The target is a Roadblock/LAMTOR2 domain-containing protein from Pseudomonadota.

Target sequence: MAVLSQLPEAVRVLAQVEADKLLADIFSLQAVVIASEDGFDVASAARDGIDPSRIAAMASSIAAISSVVSQEAHLGRSRSVTIDTDAGFAVVFTVRRSDVQLVINIVAGPDVLIGEVMYRAGQLARLLAQS

Starting binder sequence: SLVIDPPERHVYDIKYEILDSFFYKLGRGKGMSDDEARRYGDTNARRYADNAIRAHQARRAAAQ

Predicted complex (target, then binder):
């Protein structure tokens, strides 16, 4: 059995602090869930009735699909996915780390400024990649 | 065989259902028959979900 790298505890703490901050800063956000690439949550901040473990598993699966699509289309490495719906947005960002790859999932209501979400998610992805 | 607790089963089922559907449709788009695409979906979905559980369990074991 291959030994998998551990995510440092300091990074888990940072991820939780940043998830809480992001949810607090942007009014229309419903959830910020940072998960391992395998689909288990590392940090989460969510409003009423939202199950972070379900979001983590779905975001991991979306990231895997994005990778397959990018490969089939010869687009190289997938960075993010945005799902635009009648009721809001879901955004999935990949975080490349040497130890454990992460996925940032943000669920937002329809009134959100998607450009702000994309900017903040990219910022968080770079922060977690460098930590 | 892989021993899965209830929280892990929850993740497994979500990943399996999403990826099975995706790979089935991908297989059909590549020209597979219905039966071929169903096997393609199932095989790939099991691979991803099994690997995710194994990776998670290994990390939990290392942390204890």
């Amino acid at each position: 059995m291959a030994v998998l790298s551990q995510l440092p505890e300091a990074v888990r703490v940072l991820a939780q602090v940043e998830a809480d901050k992001l949810l607090a800063d942007i009014f229309s956000l419903q959830a910020v869930v940072i998960a391992s690439e395998d689909g288990f949550d590392v940090a989460s901040a969510a409003r009423d009735g939202i199950d972070p473990s379900r979001i983590a598993a779905m975001a991991s699966s979306i990231a895997a699909i994005s990778s397959v699509v990018s490969q089939e289309a010869h687009l190289g490495r997938s960075r993010s996915v945005t799902i635009d719906t009648d009721a809001g947005f879901a955004v999935v960002f990949t975080v490349r780390r040497s130890d454990v790859q992460l996925v940032i999932n943000i669920v937002a209501g329809p009134d959100v400024l998607i450009g702000e979400v994309m900017y903040r998610a990219g910022q968080l992805a770079r922060l977690l990649a460098q930590s | 065989s892989l021993v899965i607790d209830p929280p892990e089963r929850h993740v497994y089922d979500i990943k399996y259902e999403i990826l099975d559907s995706f790979f089935y449709k991908l297989g059909r788009g590549k020209g597979m028959s219905d039966d071929e695409a169903r096997r393609y979906g199932d095989t790939n979905a099991r691979r991803y979900a099994d690997n995710a559980i194994r990776a998670h369990q290994a990390r939990r074991a290392a942390a204890q």

All structures here are computer models, and every effect on binding is predicted from them rather than measured.

## Step 1: Position 15

Mutating the binder's lysine 15 to leucine is predicted to be very damaging. In the parent, meaning the best design so far, Lys15 extends from the first helix to form a hydrogen bond with target Ser60. The mutant has no reliable bound model. Leucine's side chain cannot form that bond, which suggests that the polar tip matters.

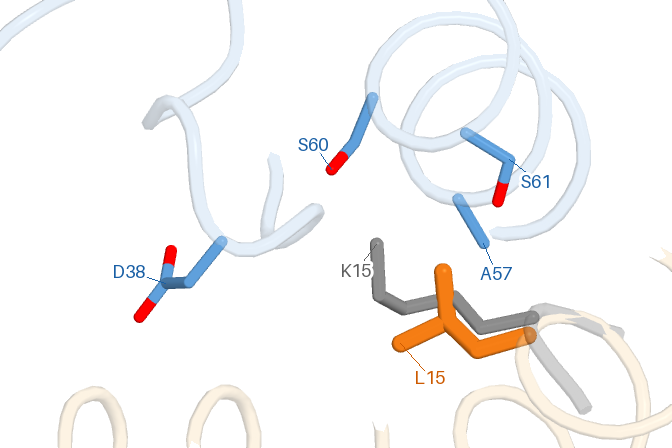
Lysine 15 (gray) to leucine (orange), overlaid on the parent's pose, with target Asp38, Ala57, Ser60 and Ser61 in blue. The close-ups each come from a single predicted structure, whose polar contacts are dashed; a bond that most other predictions lack is treated as absent in the text.

## Step 2: Positions 18, 19 and 48

Changing isoleucine 18 to proline, leucine 19 to glutamine and tyrosine 48 to tryptophan is predicted to impair binding severely. In the parent, Ile18 rests against target Met58 and Ser61, Leu19 against target Ser61 and Ile65, and Tyr48, on the second helix, against target Ala64. The mutant cannot be placed with confidence. Proline tends to disrupt helices, but any of the three could contribute.

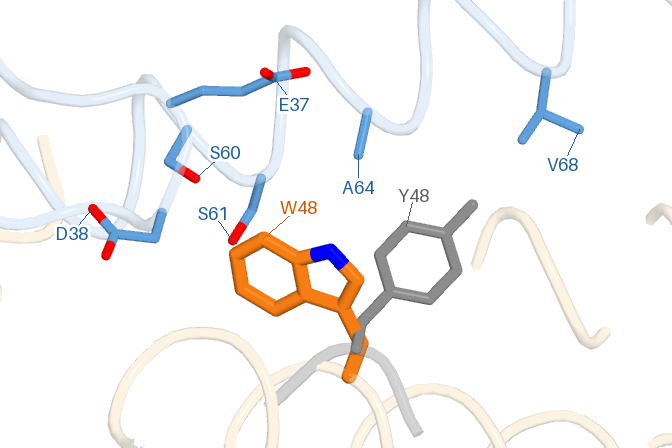
Tyrosine 48 to tryptophan, overlaid on the parent's pose, near target Asp38, Ala64 and Val68.

## Step 3: Positions 15, 30 and 48

A design with lysine 15 to arginine, lysine 30 to isoleucine and tyrosine 48 to alanine scores far below the parent. The original residues supply, respectively, the hydrogen bond to target Ser60, a salt bridge to target Glu72 and contact with target Ala64. No dependable complex emerges, and the three effects cannot be separated.

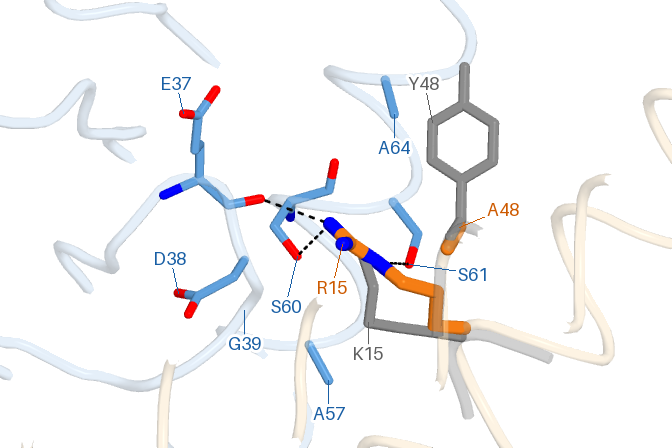
Lysine 15 to arginine and tyrosine 48 to alanine, with target Asp38, Ser60, Ser61 and Ala64.

## Step 4: Position 55

Alanine 55 to arginine is predicted to improve binding. On the binder's second helix, Ala55 lies against target Leu4 and Asp38. Arginine keeps both contacts and adds a salt bridge to Asp38, while binder Arg59 gains a hydrogen bond to the backbone of target Ser5. Pairing a positive charge with this acidic loop probably explains the gain. This design becomes the parent.

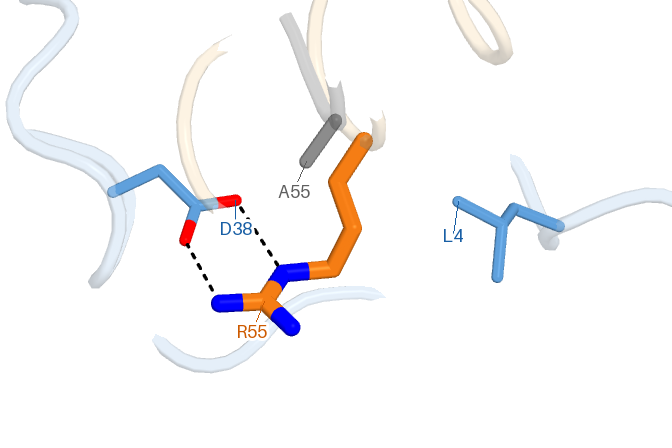
Alanine 55 to arginine, beside target Leu4 and Asp38.

## Step 5: Positions 25 and 26

Together, lysine 25 to alanine and leucine 26 to valine are predicted to be harmful. Position 25, on the binder's first helix, has no lasting target contact in either form. Leu26 grazes target Val68, whereas valine makes no steady contact. Binder Leu19 also loses target Ser61, and binder Phe23 loses Val68, so peripheral mutations may alter how the helix sits.

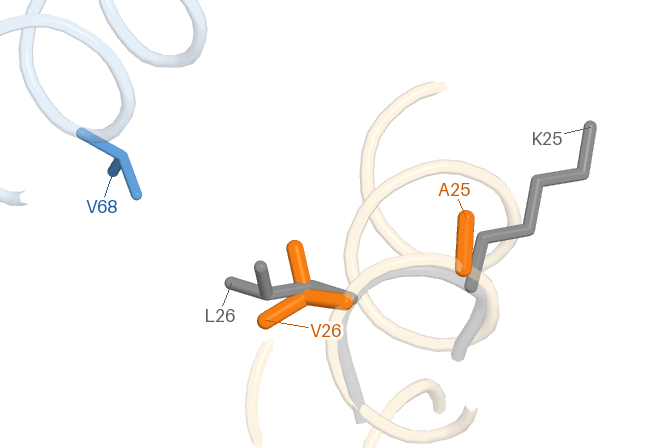
Leucine 26 to valine and lysine 25 to alanine, with target Val68.

## Step 6: Positions 19 and 59

With leucine 19 to tyrosine and arginine 59 to methionine, the design is predicted to bind much worse. Tyr19 keeps target Ser61 and Ile65 and reaches Ala64, which binder Tyr48 no longer contacts. Met59 lies against target Gln6 and Val100 but lacks arginine's salt bridge to Asp38, contact with Leu4 and hydrogen bonds to Ser5 and Gln6. These losses may outweigh a new hydrogen bond from binder Lys15 to target Ser61.

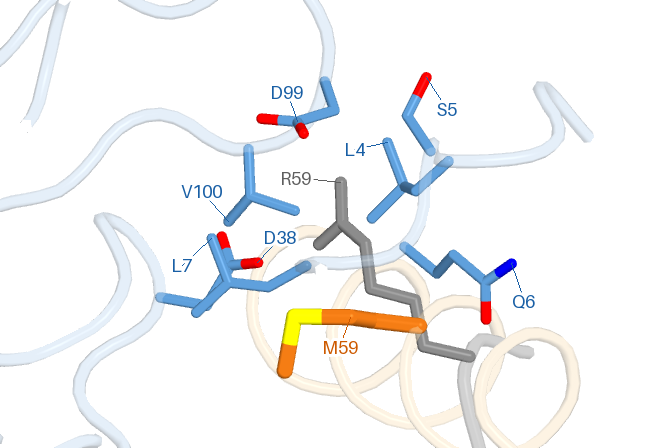
Arginine 59 to methionine, among target Leu4, Ser5, Gln6, Asp38 and Val100.

## Step 7: Positions 8, 58 and 59

The combination of glutamate 8 to lysine, alanine 58 to valine and arginine 59 to threonine is predicted to be highly damaging. In the parent, Glu8 leans on target Phe40, Ala58 brushes target Leu4, and Arg59 engages several target loops. Threonine is probably too short to do arginine's job, but without a trustworthy bound model the cause remains open.

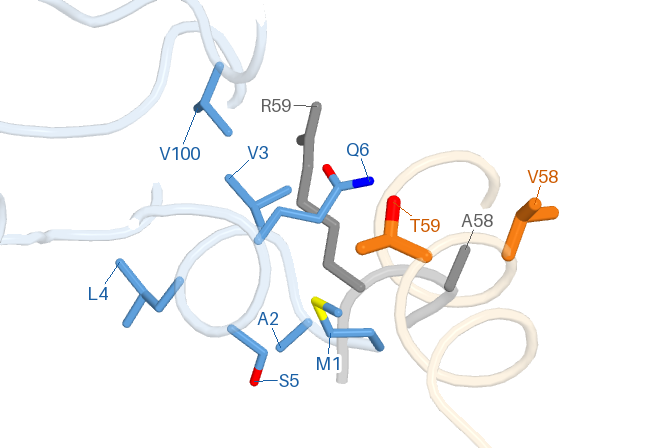
Arginine 59 to threonine and alanine 58 to valine, near target Leu4, Ser5, Gln6 and Val100.

## Step 8: Position 19

Leucine 19 to threonine, on its own, scores far below the parent. Leucine fits against target Ser61 and Ile65, whereas threonine only just reaches Ile65. Threonine is smaller, more polar and less suited to a helix, so this position appears to need a sizeable nonpolar surface.

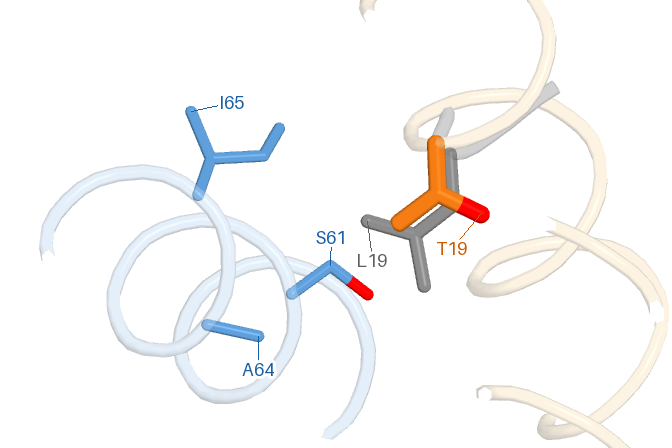
Leucine 19 to threonine, facing target Ser61, Ala64 and Ile65.

## Step 9: Positions 8 and 62

Mutating glutamate 8 to phenylalanine and alanine 62 to histidine is predicted to impair binding. Phe8 contacts target Phe40, as glutamate does. In the binder's tail, His62 settles against target Val3, where alanine only skims Val3 and Gln6. Meanwhile, binder Val11 loses target Ala57, hinting that the added bulk disturbs the fit.

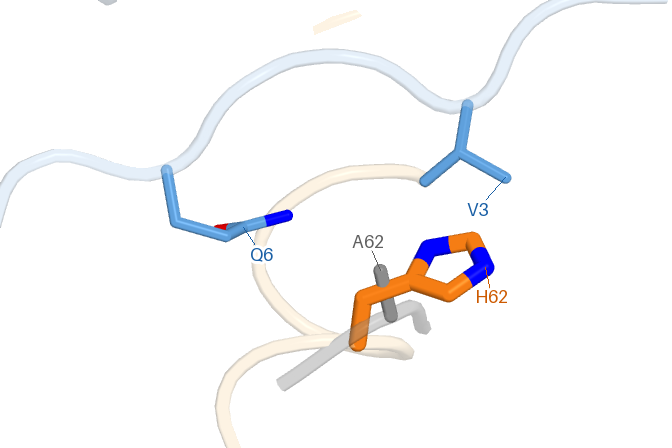
Alanine 62 to histidine, with target Val3 and Gln6.

## Step 10: Position 62

Alanine 62 to threonine is predicted to be harmless, with no clear gain. Faint contacts with target Val3 and Gln6 give way to a faint contact with Gln6 alone, consistent with a position that contributes little. The parent stays as it is.

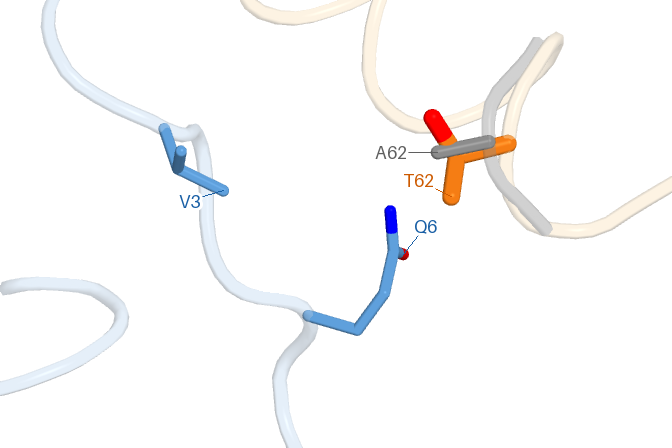
Alanine 62 to threonine, with target Val3 and Gln6.

## Step 11: Positions 48 and 55

A variant carrying tyrosine 48 to methionine and arginine 55 to alanine is predicted to bind worse. Met48 hardly reaches target Ala64, and Ala55 keeps target Leu4 but gives up the salt bridge to Asp38. Binder Leu19 also loses target Ser61 and Ile65, and binder Arg59 loses Leu4. Undoing the mutation from step 4 is a likely cause.

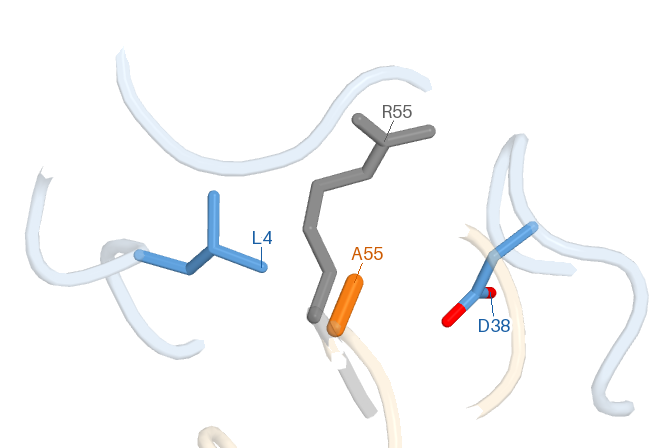
Arginine 55 to alanine, beside target Leu4 and Asp38.

## Step 12: Positions 14, 23 and 58

Isoleucine 14 to glutamate, phenylalanine 23 to tryptophan and alanine 58 to aspartate are jointly predicted to be very harmful. The parent's Ile14 nestles among target Arg54, Ala57 and Met58, its Phe23 meets target Val68, and its Ala58 grazes target Leu4. The mutant yields no convincing complex. Burying a charge at position 14 could be costly even beside Arg54, though the other mutations may share the blame.

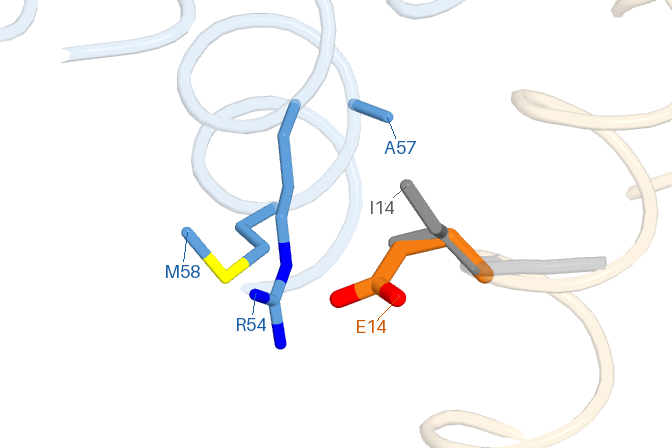
Isoleucine 14 to glutamate, among target Arg54, Ala57 and Met58.

## Step 13: Position 48

Tyrosine 48 to methionine alone is predicted to be tolerated, scoring about level with the parent, and is not kept. Contact with target Ala64 weakens and binder Leu19 loses target Ser61, apparently at little cost. This points to the removal of binder Arg55 as the main problem in step 11.

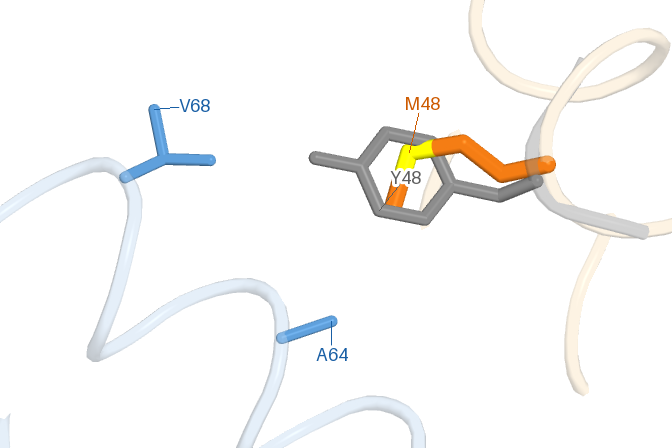
Tyrosine 48 to methionine, near target Ala64 and Val68.

## Step 14: Positions 4, 48 and 55

With isoleucine 4 to methionine, tyrosine 48 to lysine and arginine 55 to alanine, the design scores below the parent. Position 4 has no stable target contact before or after, Lys48 loses target Ala64, and Ala55 only brushes target Leu4 and Asp38. Binder Arg54 picks up target Met1, while binder Leu19 loses target Ser61. The missing salt bridge to Asp38 is again a plausible cause, though it is not isolated here.

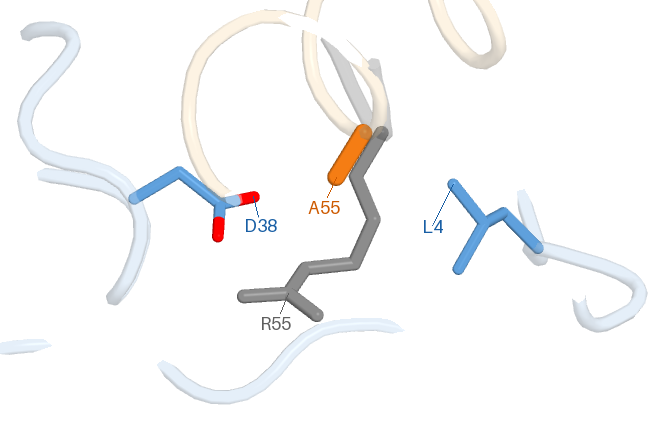
Arginine 55 to alanine, with target Leu4 and Asp38.

## Step 15: Position 62

Alanine 62 to methionine is predicted to be neutral, and the parent is retained. The longer side chain lies against target Leu4 and Gln6, replacing alanine's glancing contacts with Val3 and Gln6. Extra contact at the edge of an interface need not improve predicted binding.

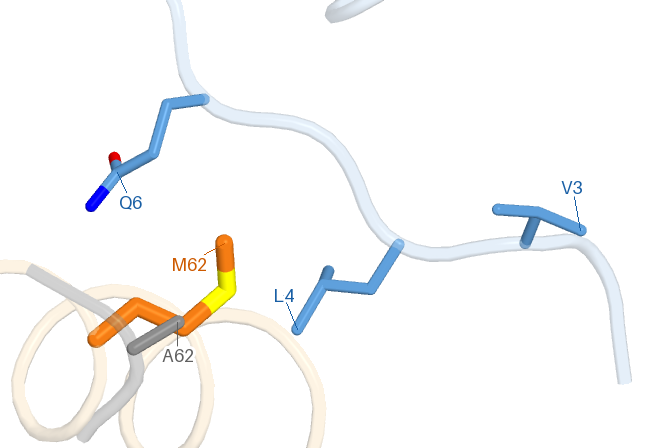
Alanine 62 to methionine, near target Val3, Leu4 and Gln6.

## Step 16: Positions 19, 48 and 59

Combining leucine 19 to tyrosine, tyrosine 48 to methionine and arginine 59 to methionine is predicted to be advantageous, and all three are carried forward. Tyr19 covers target Ser61, Ala64 and Ile65, while Met48 only skims Ala64. Met59 gives up the salt bridge to target Asp38 but forms backbone hydrogen bonds with Ser5 and contacts Gln6 and Val100. Binder Lys15 gains a hydrogen bond to target Ser61, and binder Arg55 trades target Leu4 for a salt bridge to Glu37.

Only Met48 separates this design from the poorly scoring one in step 6, yet that mutation alone changes little in step 13. One reading is that tyrosines at both 19 and 48 compete for space over target Ala64, and flexible methionine makes room.

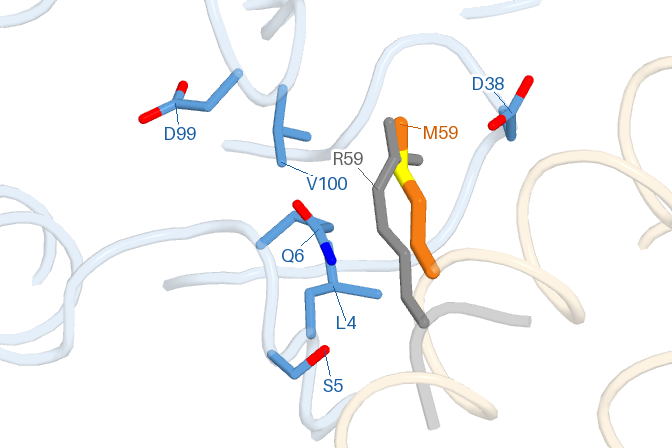
Arginine 59 to methionine, with target Ser5, Gln6, Asp38 and Val100.

## Step 17: Positions 4 and 62

Isoleucine 4 to methionine together with alanine 62 to threonine is predicted to be helpful, and both are kept. These loop positions lie near opposite ends of the binder's sequence. Position 4 has no persistent target contact in either form, and Thr62 loses alanine's light touch on target Ser5. The contacts do not explain the gain.

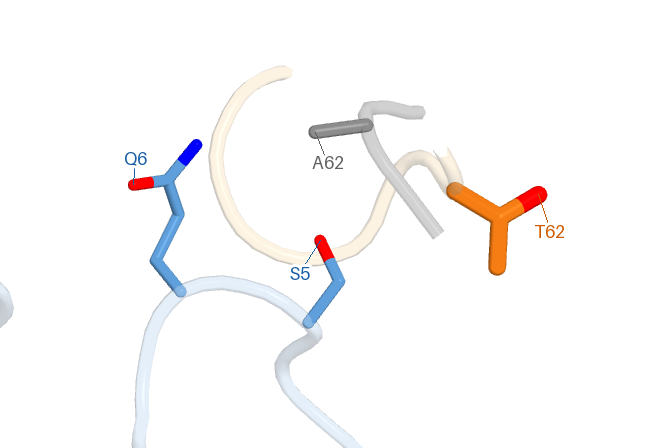
Alanine 62 to threonine, with target Ser5 and Gln6.

## The resulting design

The design from step 17 is the best overall, with a confidently modelled interface, and is predicted to bind far better than the starting binder. Its new residues are Met4, Tyr19, Met48, Arg55, Met59 and Thr62.

Final binder sequence: SLVMDPPERHVYDIKYEIYDSFFYKLGRGKGMSDDEARRYGDTNARRMADNAIRRHQAMRATAQ

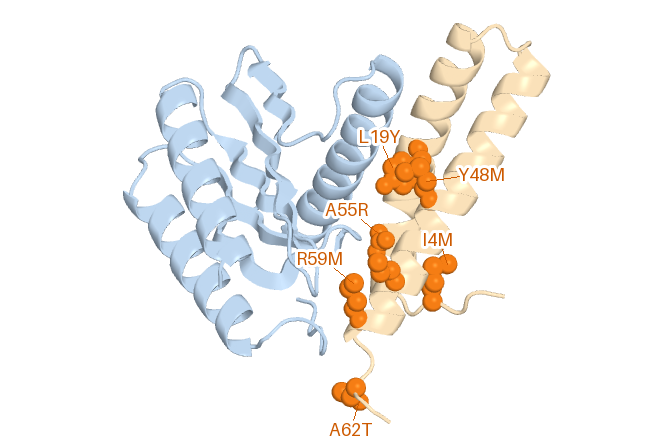
The final complex, with the target in pale blue, the binder in pale orange and side chains that differ from the start as orange spheres.

The predictions favor a largely nonpolar face on the binder's first helix. Val11, Ile14, Ile18, Tyr19, Phe22 and Phe23 cover target Phe40 and the helix from Arg54 to Val69, although among these only position 19 is tested alone. It favors leucine, or tyrosine in the company of Met48 and Met59. Polar contacts accompany this face: binder Lys15 bonds to target Ser60 and Ser61, and binder Lys30 pairs with target Glu72.

On the second helix, the clearest preference is for arginine at 55, opposite the acidic target residues Glu37 and Asp38. Binder Ala52 also meets Asp38, and binder Ile53 and His56 rest on target Phe40. Position 59 appears to suit a long side chain that reaches target Val100, while position 62 accepts several residues.

The predictions argue against leucine at 15, threonine at 19, alanine at 55 and, at least alongside Met59, tyrosines at both 19 and 48. Proline or a negative charge within the nonpolar face also looks risky, though that evidence comes only from combined mutations.